Fitting a minibinder to a TM2 domain-containing protein

How can one binder satisfy both oily and charged surfaces? This site on a TM2 domain-containing protein from Pseudomonadota sets a cluster of phenylalanines beside arginines, lysine and other polar residues. All structures and binding effects described here come from computer prediction, not from laboratory measurement.

Target: MSTIVQRPPLNPYLVLAIAVAFPGAGHVVTGYPERGLRFAFFTLLFVVFTWHFSTPEQSFVGRSAGGLFVWALSIPDAYKLARVQYEQWKSKRLRG

Starting 84-residue minibinder: NELKILIKIVKKIRKELKKKVKKKEKKLIKKIKEYIEKIKEGGSPEEIDEIKQEVYDLYIEYSDVITTYIMVNGFLNLAEYHAQ

This is the structural model for those sequences.
Amino acid sequence: MSTIVQRPPLNPYLVLAIAVAFPGAGHVVTGYPERGLRFAFFTLLFVVFTWHFSTPEQSFVGRSAGGLFVWALSIPDAYKLARVQYEQWKSKRLRG
Amino acid sequence: NELKILIKIVKKIRKELKKKVKKKEKKLIKKIKEYIEKIKEGGSPEEIDEIKQEVYDLYIEYSDVITTYIMVNGFLNLAEYHAQ
């Protein structure tokens, strides 16, 4: 049995890059779609809220600041999932 | 007025979520103590690894509820700021 060459989890750094690109995407690719949808929902919720209560004089980024908060939270969370999966896979490989 | 209704709803959600956070925290701490006790007893490598995997699983679950709590709490703080 070739357990060493079998499907390893995604590279945690690849998951990190995916998470930076889209909130919740890193969670979906690591197998946690509900968790990913939750981050995407909160990102949208915060963006809409801060946009509604901001003035048109503010920059696009300033009006979307709430979403940036959630986006920033999602990145280390997605990396954490990928890292745990890697460590669990590594432990299994050493046993086999 | 609609904002105040929203705040009341979100406060309810935060309260229930805080209960889940405390429950998951207690489960995680309990499992960590079991892990430490198994090491002290000189448990087999297989037994120790199995408990270690359970700790990892509980950590993922705990981090899910705590991050959700943080986001709900952050939203509530924003809403309350704009409602005063």

Each step mutates the reference, meaning the best design so far. Mutated residues belong to the binder, and the partners they touch belong to the target.

Problem 1. Asp57 hydrogen-bonds to Gln88, Tyr59 rests on Lys80 and Val84, and Asp64 forms salt bridges with Arg35 and Arg38. Is Asp57Glu + Tyr59Phe + Asp64Asn expected to be affinity-enhancing or affinity-reducing?

Solution. Expected to be strongly reducing. No reliable complex emerges. Although the mutations look conservative, neutralizing Asp64 may deprive the arginines of a needed countercharge.

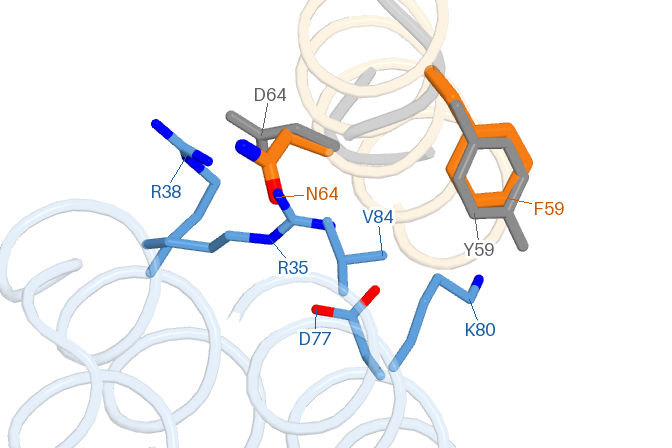
Tyr59Phe and Asp64Asn overlaid on the reference pose near target Arg35, Arg38 and Lys80, with old side chains gray, new ones orange and target residues blue. Dashes in these pictures mark polar contacts in a single prediction; the text goes by what most predictions agree on, which may be fewer bonds.

Problem 2. Asp64 pairs with the arginines, Met71 touches Phe39 and Phe42, and Leu78 meets Phe49. Is predicted binding impaired by Asp64Pro + Met71Ile + Leu78Ala?

Solution. Yes, severely impaired, and the modelled placement is uncertain. Proline removes the charge and probably distorts the binder's second helix, its main contact surface.

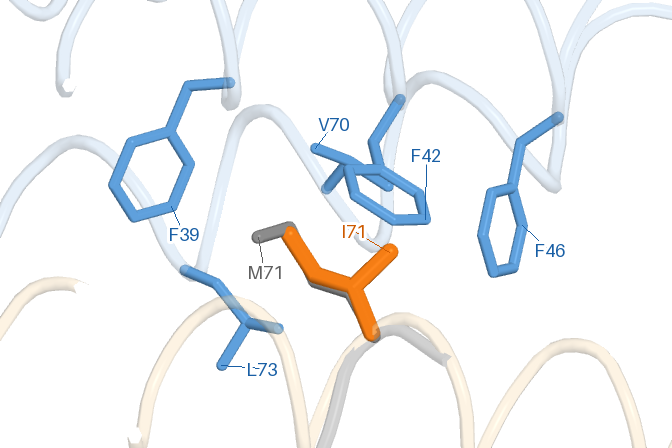
Met71Ile overlaid near target Phe39 and Phe42.

Problem 3. Glu46 grazes Arg95, Phe75 lies against Leu45, Phe46 and Phe49, and Leu78 also meets Phe49. Sort Glu46Trp + Phe75Gln + Leu78Asp into one of three bins: stronger binder, weaker binder, or no change.

Solution. A much weaker binder is predicted, with no dependable pose. Polar side chains probably cover the phenylalanine cluster poorly.

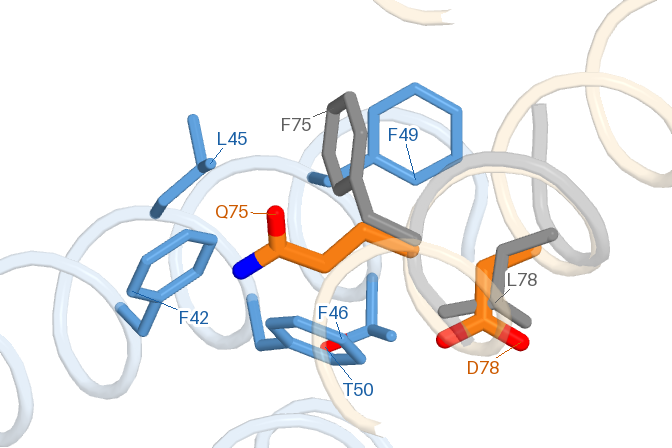
Phe75Gln and Leu78Asp overlaid near target Leu45, Phe46 and Phe49.

Problem 4. Asp57 bonds to Gln88, Ile60 nestles among Tyr32, Leu81 and Val84, and Gly74 brushes Phe46. Rate Asp57Ser + Ile60Asp + Gly74Leu as positive, negative, or null for predicted affinity.

Solution. Strongly negative, most likely. The binder's position is unresolved, but burying aspartate among largely nonpolar neighbours is a plausible cost.

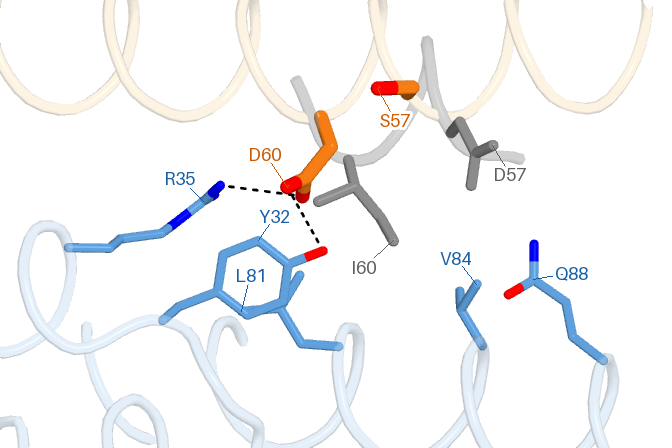
Ile60Asp and Asp57Ser with target Tyr32, Leu81, Val84 and Gln88.

Problem 5. Gln53 hydrogen-bonds to Gln88, Asp64 pairs with both arginines, and Thr68 touches Arg38. Does the Gln53Leu + Asp64Gln + Thr68Asp variant bind the target more tightly than the reference?

Solution. No; predicted binding is far weaker, without a trustworthy pose. An acid at position 68 apparently cannot make up for what is removed.

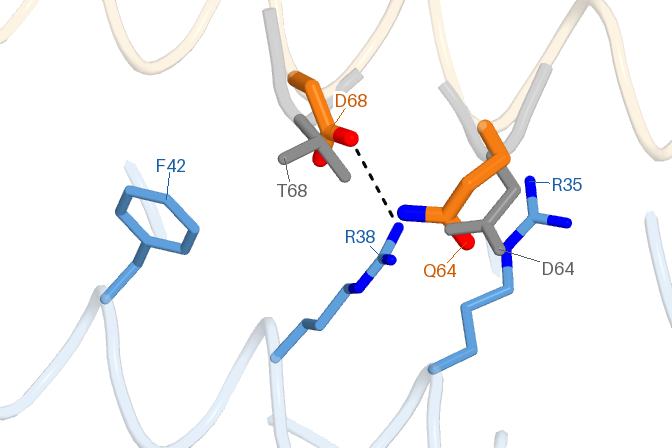
Asp64Gln and Thr68Asp with target Arg35, Arg38 and Phe42.

Problem 6. Asp64 engages the arginines, Thr67 skims Phe39 and Asp77, and Phe75 sits in the aromatic cluster. Is binding gained or reduced with Asp64Tyr + Thr67Glu + Phe75Tyr?

Solution. Greatly reduced in the prediction, which finds no convincing arrangement. Lost salt bridges and repulsion from target Asp77 could both contribute.

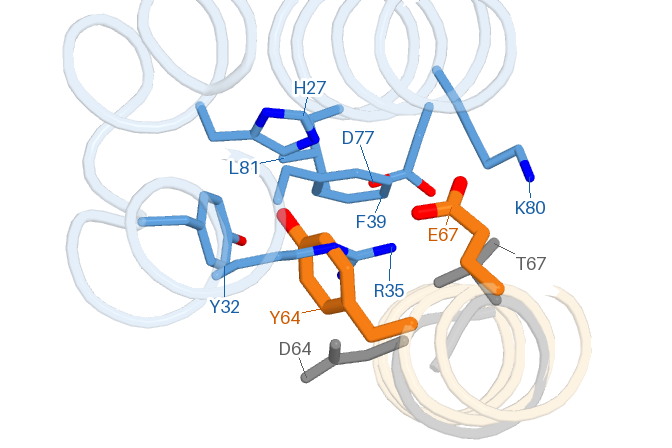
Thr67Glu and Asp64Tyr overlaid near target Arg35, Phe39 and Asp77.

Problem 7. Glu46 just reaches Arg95, Asp64 bridges the arginines, and His82 contacts Phe49 and Phe53. Is Glu46Tyr + Asp64Asn + His82Ile expected to enhance or reduce affinity?

Solution. Expected to reduce it sharply, with the pose in doubt. Asparagine resembles aspartate in shape, so charge may be the issue, though the other mutations remain suspects.

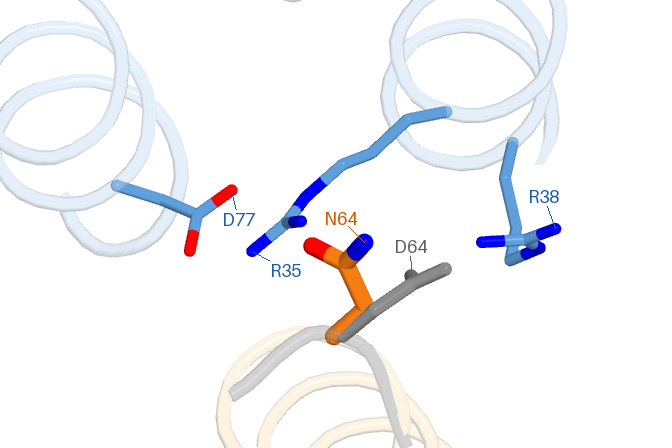
Asp64Asn overlaid near target Arg35 and Arg38.

Problem 8. Glu46 grazes Arg95, Ile60 contacts Tyr32, Leu81 and Val84, and Ser63 hydrogen-bonds to Arg35 and touches Lys80. Is predicted binding impaired by Glu46Asp + Ile60Val + Ser63Thr?

Solution. Yes, heavily impaired in the model. Asp46 has no lasting partner, Val60 misses Val84, and Thr63 keeps Arg35 but leaves Lys80. Binder Asp49, Asp57 and Asp64 lose bonds to Ser91, Gln88 and Arg35, respectively. These scattered losses suggest a shifted helix without identifying the cause.

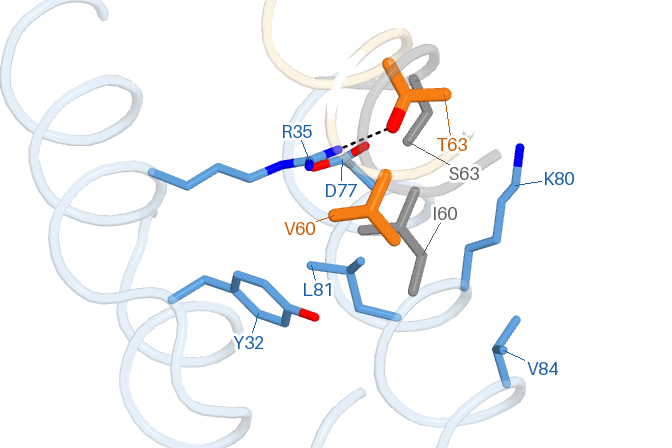
Ile60Val and Ser63Thr with target Tyr32, Arg35, Lys80 and Val84.

Problem 9. Asp57 bonds to Gln88, while Met71 and Phe75 cover the phenylalanine cluster. Sort Asp57Val + Met71Leu + Phe75Asp as stronger, weaker, or no change.

Solution. A far weaker binder, by prediction, with no settled pose. Pressing a carboxylate against the oily surface at position 75 is probably costly.

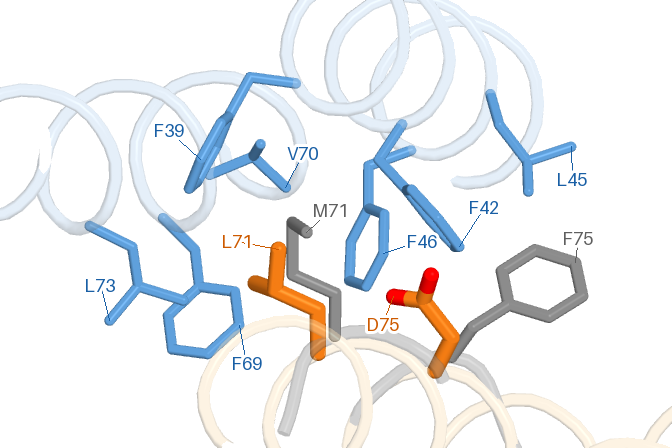
Met71Leu and Phe75Asp overlaid near target Phe39, Phe42 and Phe46.

Problem 10. Asp57 bonds to Gln88, and Leu78 and Ala79 both touch Phe49. Rate Asp57Tyr + Leu78Ile + Ala79Ile as positive, negative, or null for predicted affinity.

Solution. Very negative, most likely. Ile78 touches Phe46 and Phe49, Ile79 keeps Phe49, and binder Ser63 gains a hydrogen bond to Asp77. Tyr57 finds no steady partner, which may matter, but the contacts hardly explain so large a drop.

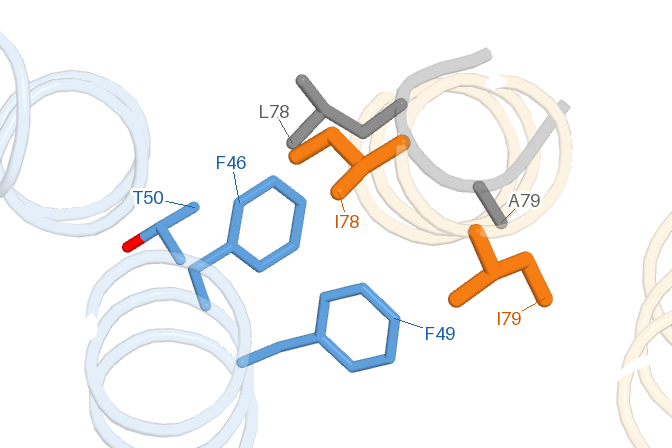
Leu78Ile and Ala79Ile with target Phe46 and Phe49.

Problem 11. Asp49 bonds to Ser91 and pairs with Arg95, Ile60 contacts Tyr32, Leu81 and Val84, and Gly74 brushes Phe46. Does Asp49Ile + Ile60Val + Gly74Thr bind more tightly than the reference?

Solution. Yes, it is predicted to bind more tightly, and it becomes the reference. Ile49 touches Arg95 without the polar bonds, Val60 retains isoleucine's partners, and Thr74 packs against Phe46 and Phe69. Binder Gln53 adds a backbone hydrogen bond to Gln88 and contact with Lys92. Filling the space beside glycine may help, though no mutation is tested alone.

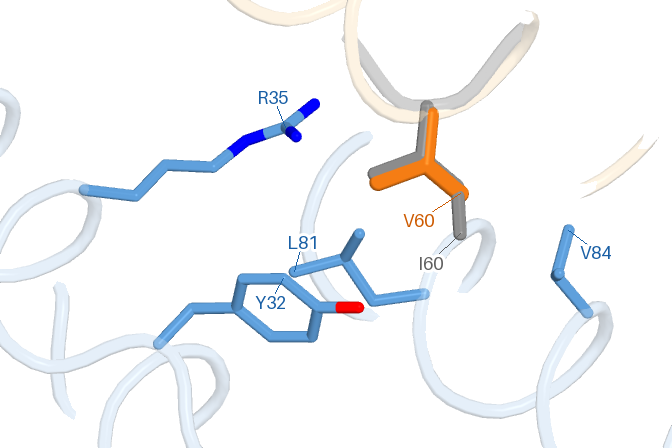
Ile60Val with target Tyr32, Arg35, Leu81 and Val84.

Problem 12. Asp64 pairs with the arginines, Met71 touches Phe39 and Phe42, and Thr74 meets Phe46 and Phe69. Is binding gained or reduced with Asp64Gly + Met71Gln + Thr74Ile?

Solution. Predicted binding is much reduced, and the placement is unreliable. Glycine removes the charge and may loosen the helix, while glutamine probably suits aromatic neighbours poorly.

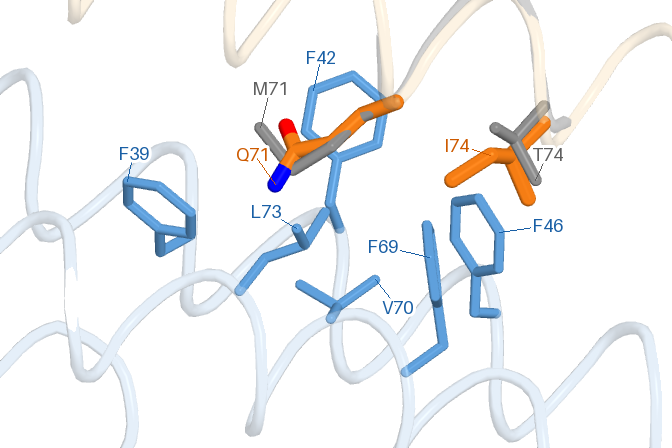
Met71Gln and Thr74Ile overlaid near target Phe39, Phe42, Phe46 and Phe69.

Problem 13. Val10, in the first helix, has no regular target partner. Tyr56 lies along Val84, Glu87 and Gln88, and Ser63 meets Arg35 and Lys80. Is Val10Ile + Tyr56Leu + Ser63Thr expected to enhance or reduce affinity?

Solution. Expected to do neither, so the reference stays. Ile10 remains off the interface, Leu56 keeps only Gln88, and Thr63 preserves serine's contacts. Binder Gln53 loses its hydrogen bonds to Gln88, and binder Thr67 leaves Phe39. Those contacts and the tyrosine ring appear dispensable here.

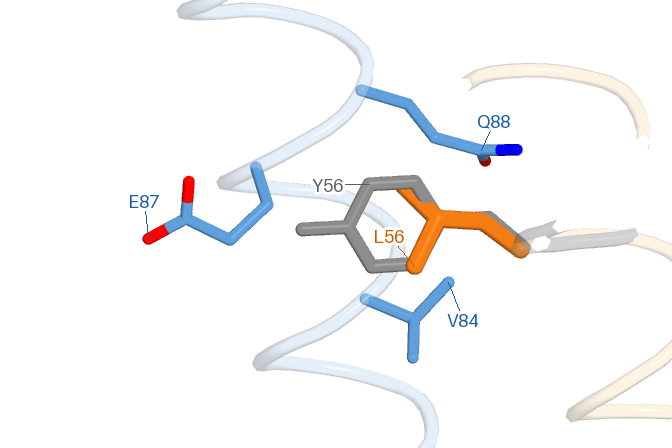
Tyr56Leu with target Val84, Glu87 and Gln88.

Problem 14. Thr74 touches Phe46 and Phe69, Ala79 touches Phe49, and His82 meets Phe49 and Phe53. Is predicted binding impaired by Thr74Val + Ala79Tyr + His82Leu?

Solution. Yes, badly impaired, with no credible modelled complex. Tyrosine may crowd target Phe49; added hydrophobicity seems insufficient without the proper shape.

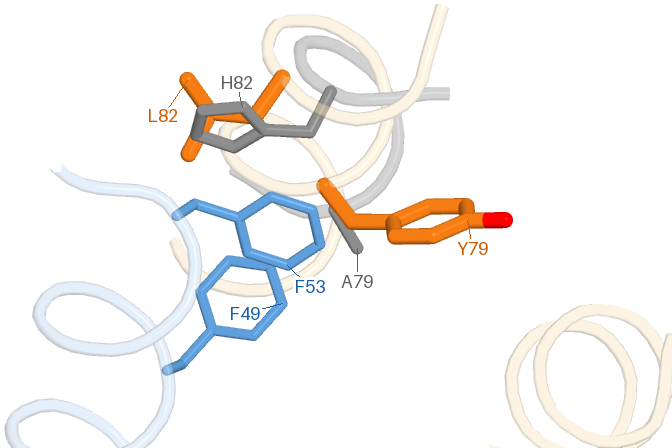
His82Leu and Ala79Tyr with target Phe49 and Phe53.

Problem 15. Ser63 bonds to Arg35, Asp64 pairs with Arg35 and Arg38, and Phe75 covers Leu45, Phe46 and Phe49. Sort Ser63Tyr + Asp64Met + Phe75Leu as stronger, weaker, or no change.

Solution. Much weaker in the prediction, and the pose is indeterminate. Bulky neutral residues probably serve the arginines poorly, and leucine offers less surface than phenylalanine.

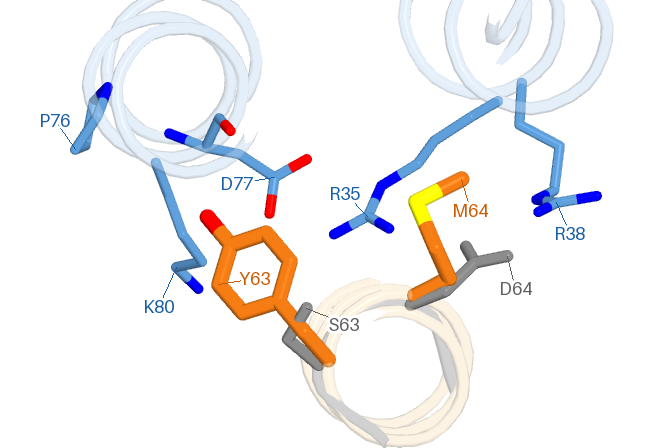
Ser63Tyr and Asp64Met overlaid near target Arg35, Arg38 and Lys80.

Problem 16. Gln53 bonds to Gln88 and touches Lys92, Tyr59 rests on Lys80 and Val84, and Leu78 contacts Phe46 and Phe49. Rate Gln53Asn + Tyr59Asp + Leu78Met as positive, negative, or null for predicted affinity.

Solution. Positive, most likely, and all three mutations are kept. Asn53 retains the backbone bond to Gln88 and hydrogen-bonds to Ser91, Asp59 forms a salt bridge with Lys80, and Met78 keeps both phenylalanines. Elsewhere on the binder, Ser63 bonds to Asp77, Ile70 gains Phe69 and Leu73, and Leu3 leaves Phe49. Better charge matching is a plausible contributor, though its share cannot be separated.

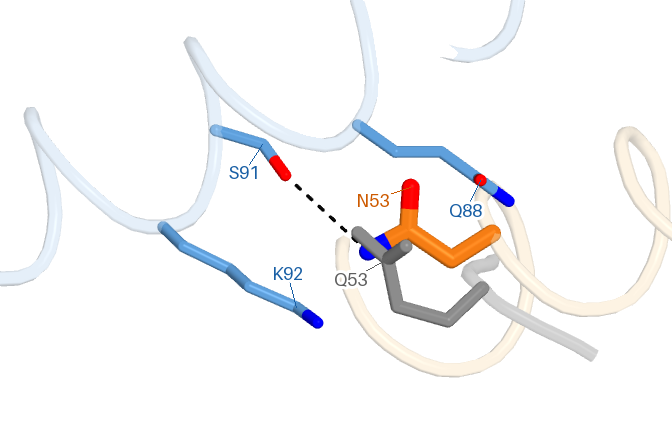
Gln53Asn with target Gln88, Ser91 and Lys92.

The best design carries Asp49Ile + Gln53Asn + Tyr59Asp + Ile60Val + Gly74Thr + Leu78Met. Its interface is confidently modelled, and it is predicted to bind far better than the start.

Final sequence: NELKILIKIVKKIRKELKKKVKKKEKKLIKKIKEYIEKIKEGGSPEEIIEIKNEVYDLDVEYSDVITTYIMVNTFLNMAEYHAQ

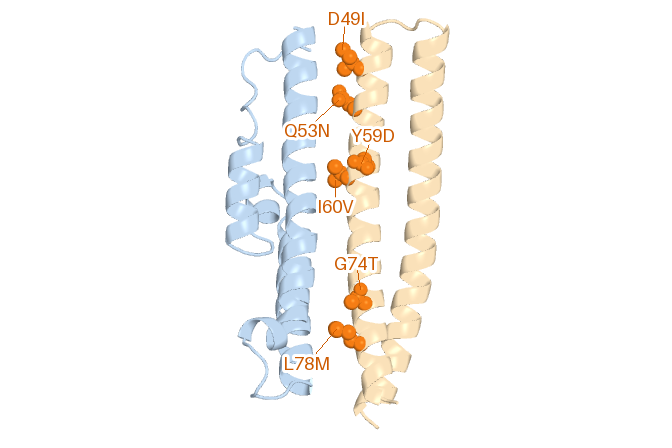
The final complex, with the target pale blue, the binder pale orange and mutated side chains as orange spheres.

The predictions favor a binder helix that changes chemistry along its length. Its polar stretch offers acids at 59 and 64 to target Lys80 and Arg38, hydrogen-bonding groups at 53, 57 and 63 to target Ser91, Gln88 and Asp77, and a branched nonpolar residue at 60 to target Tyr32, Leu81 and Val84. Farther along, binder Met71, Thr74, Phe75 and Met78 cover the phenylalanines, followed by small Ala79 and the ring of His82.

The predictions disfavor every tested replacement of binder Asp57, Asp64, Met71 or Phe75, although each comes with other mutations. They also argue against acids facing oily patches, proline within the helix, and extra bulk at position 79.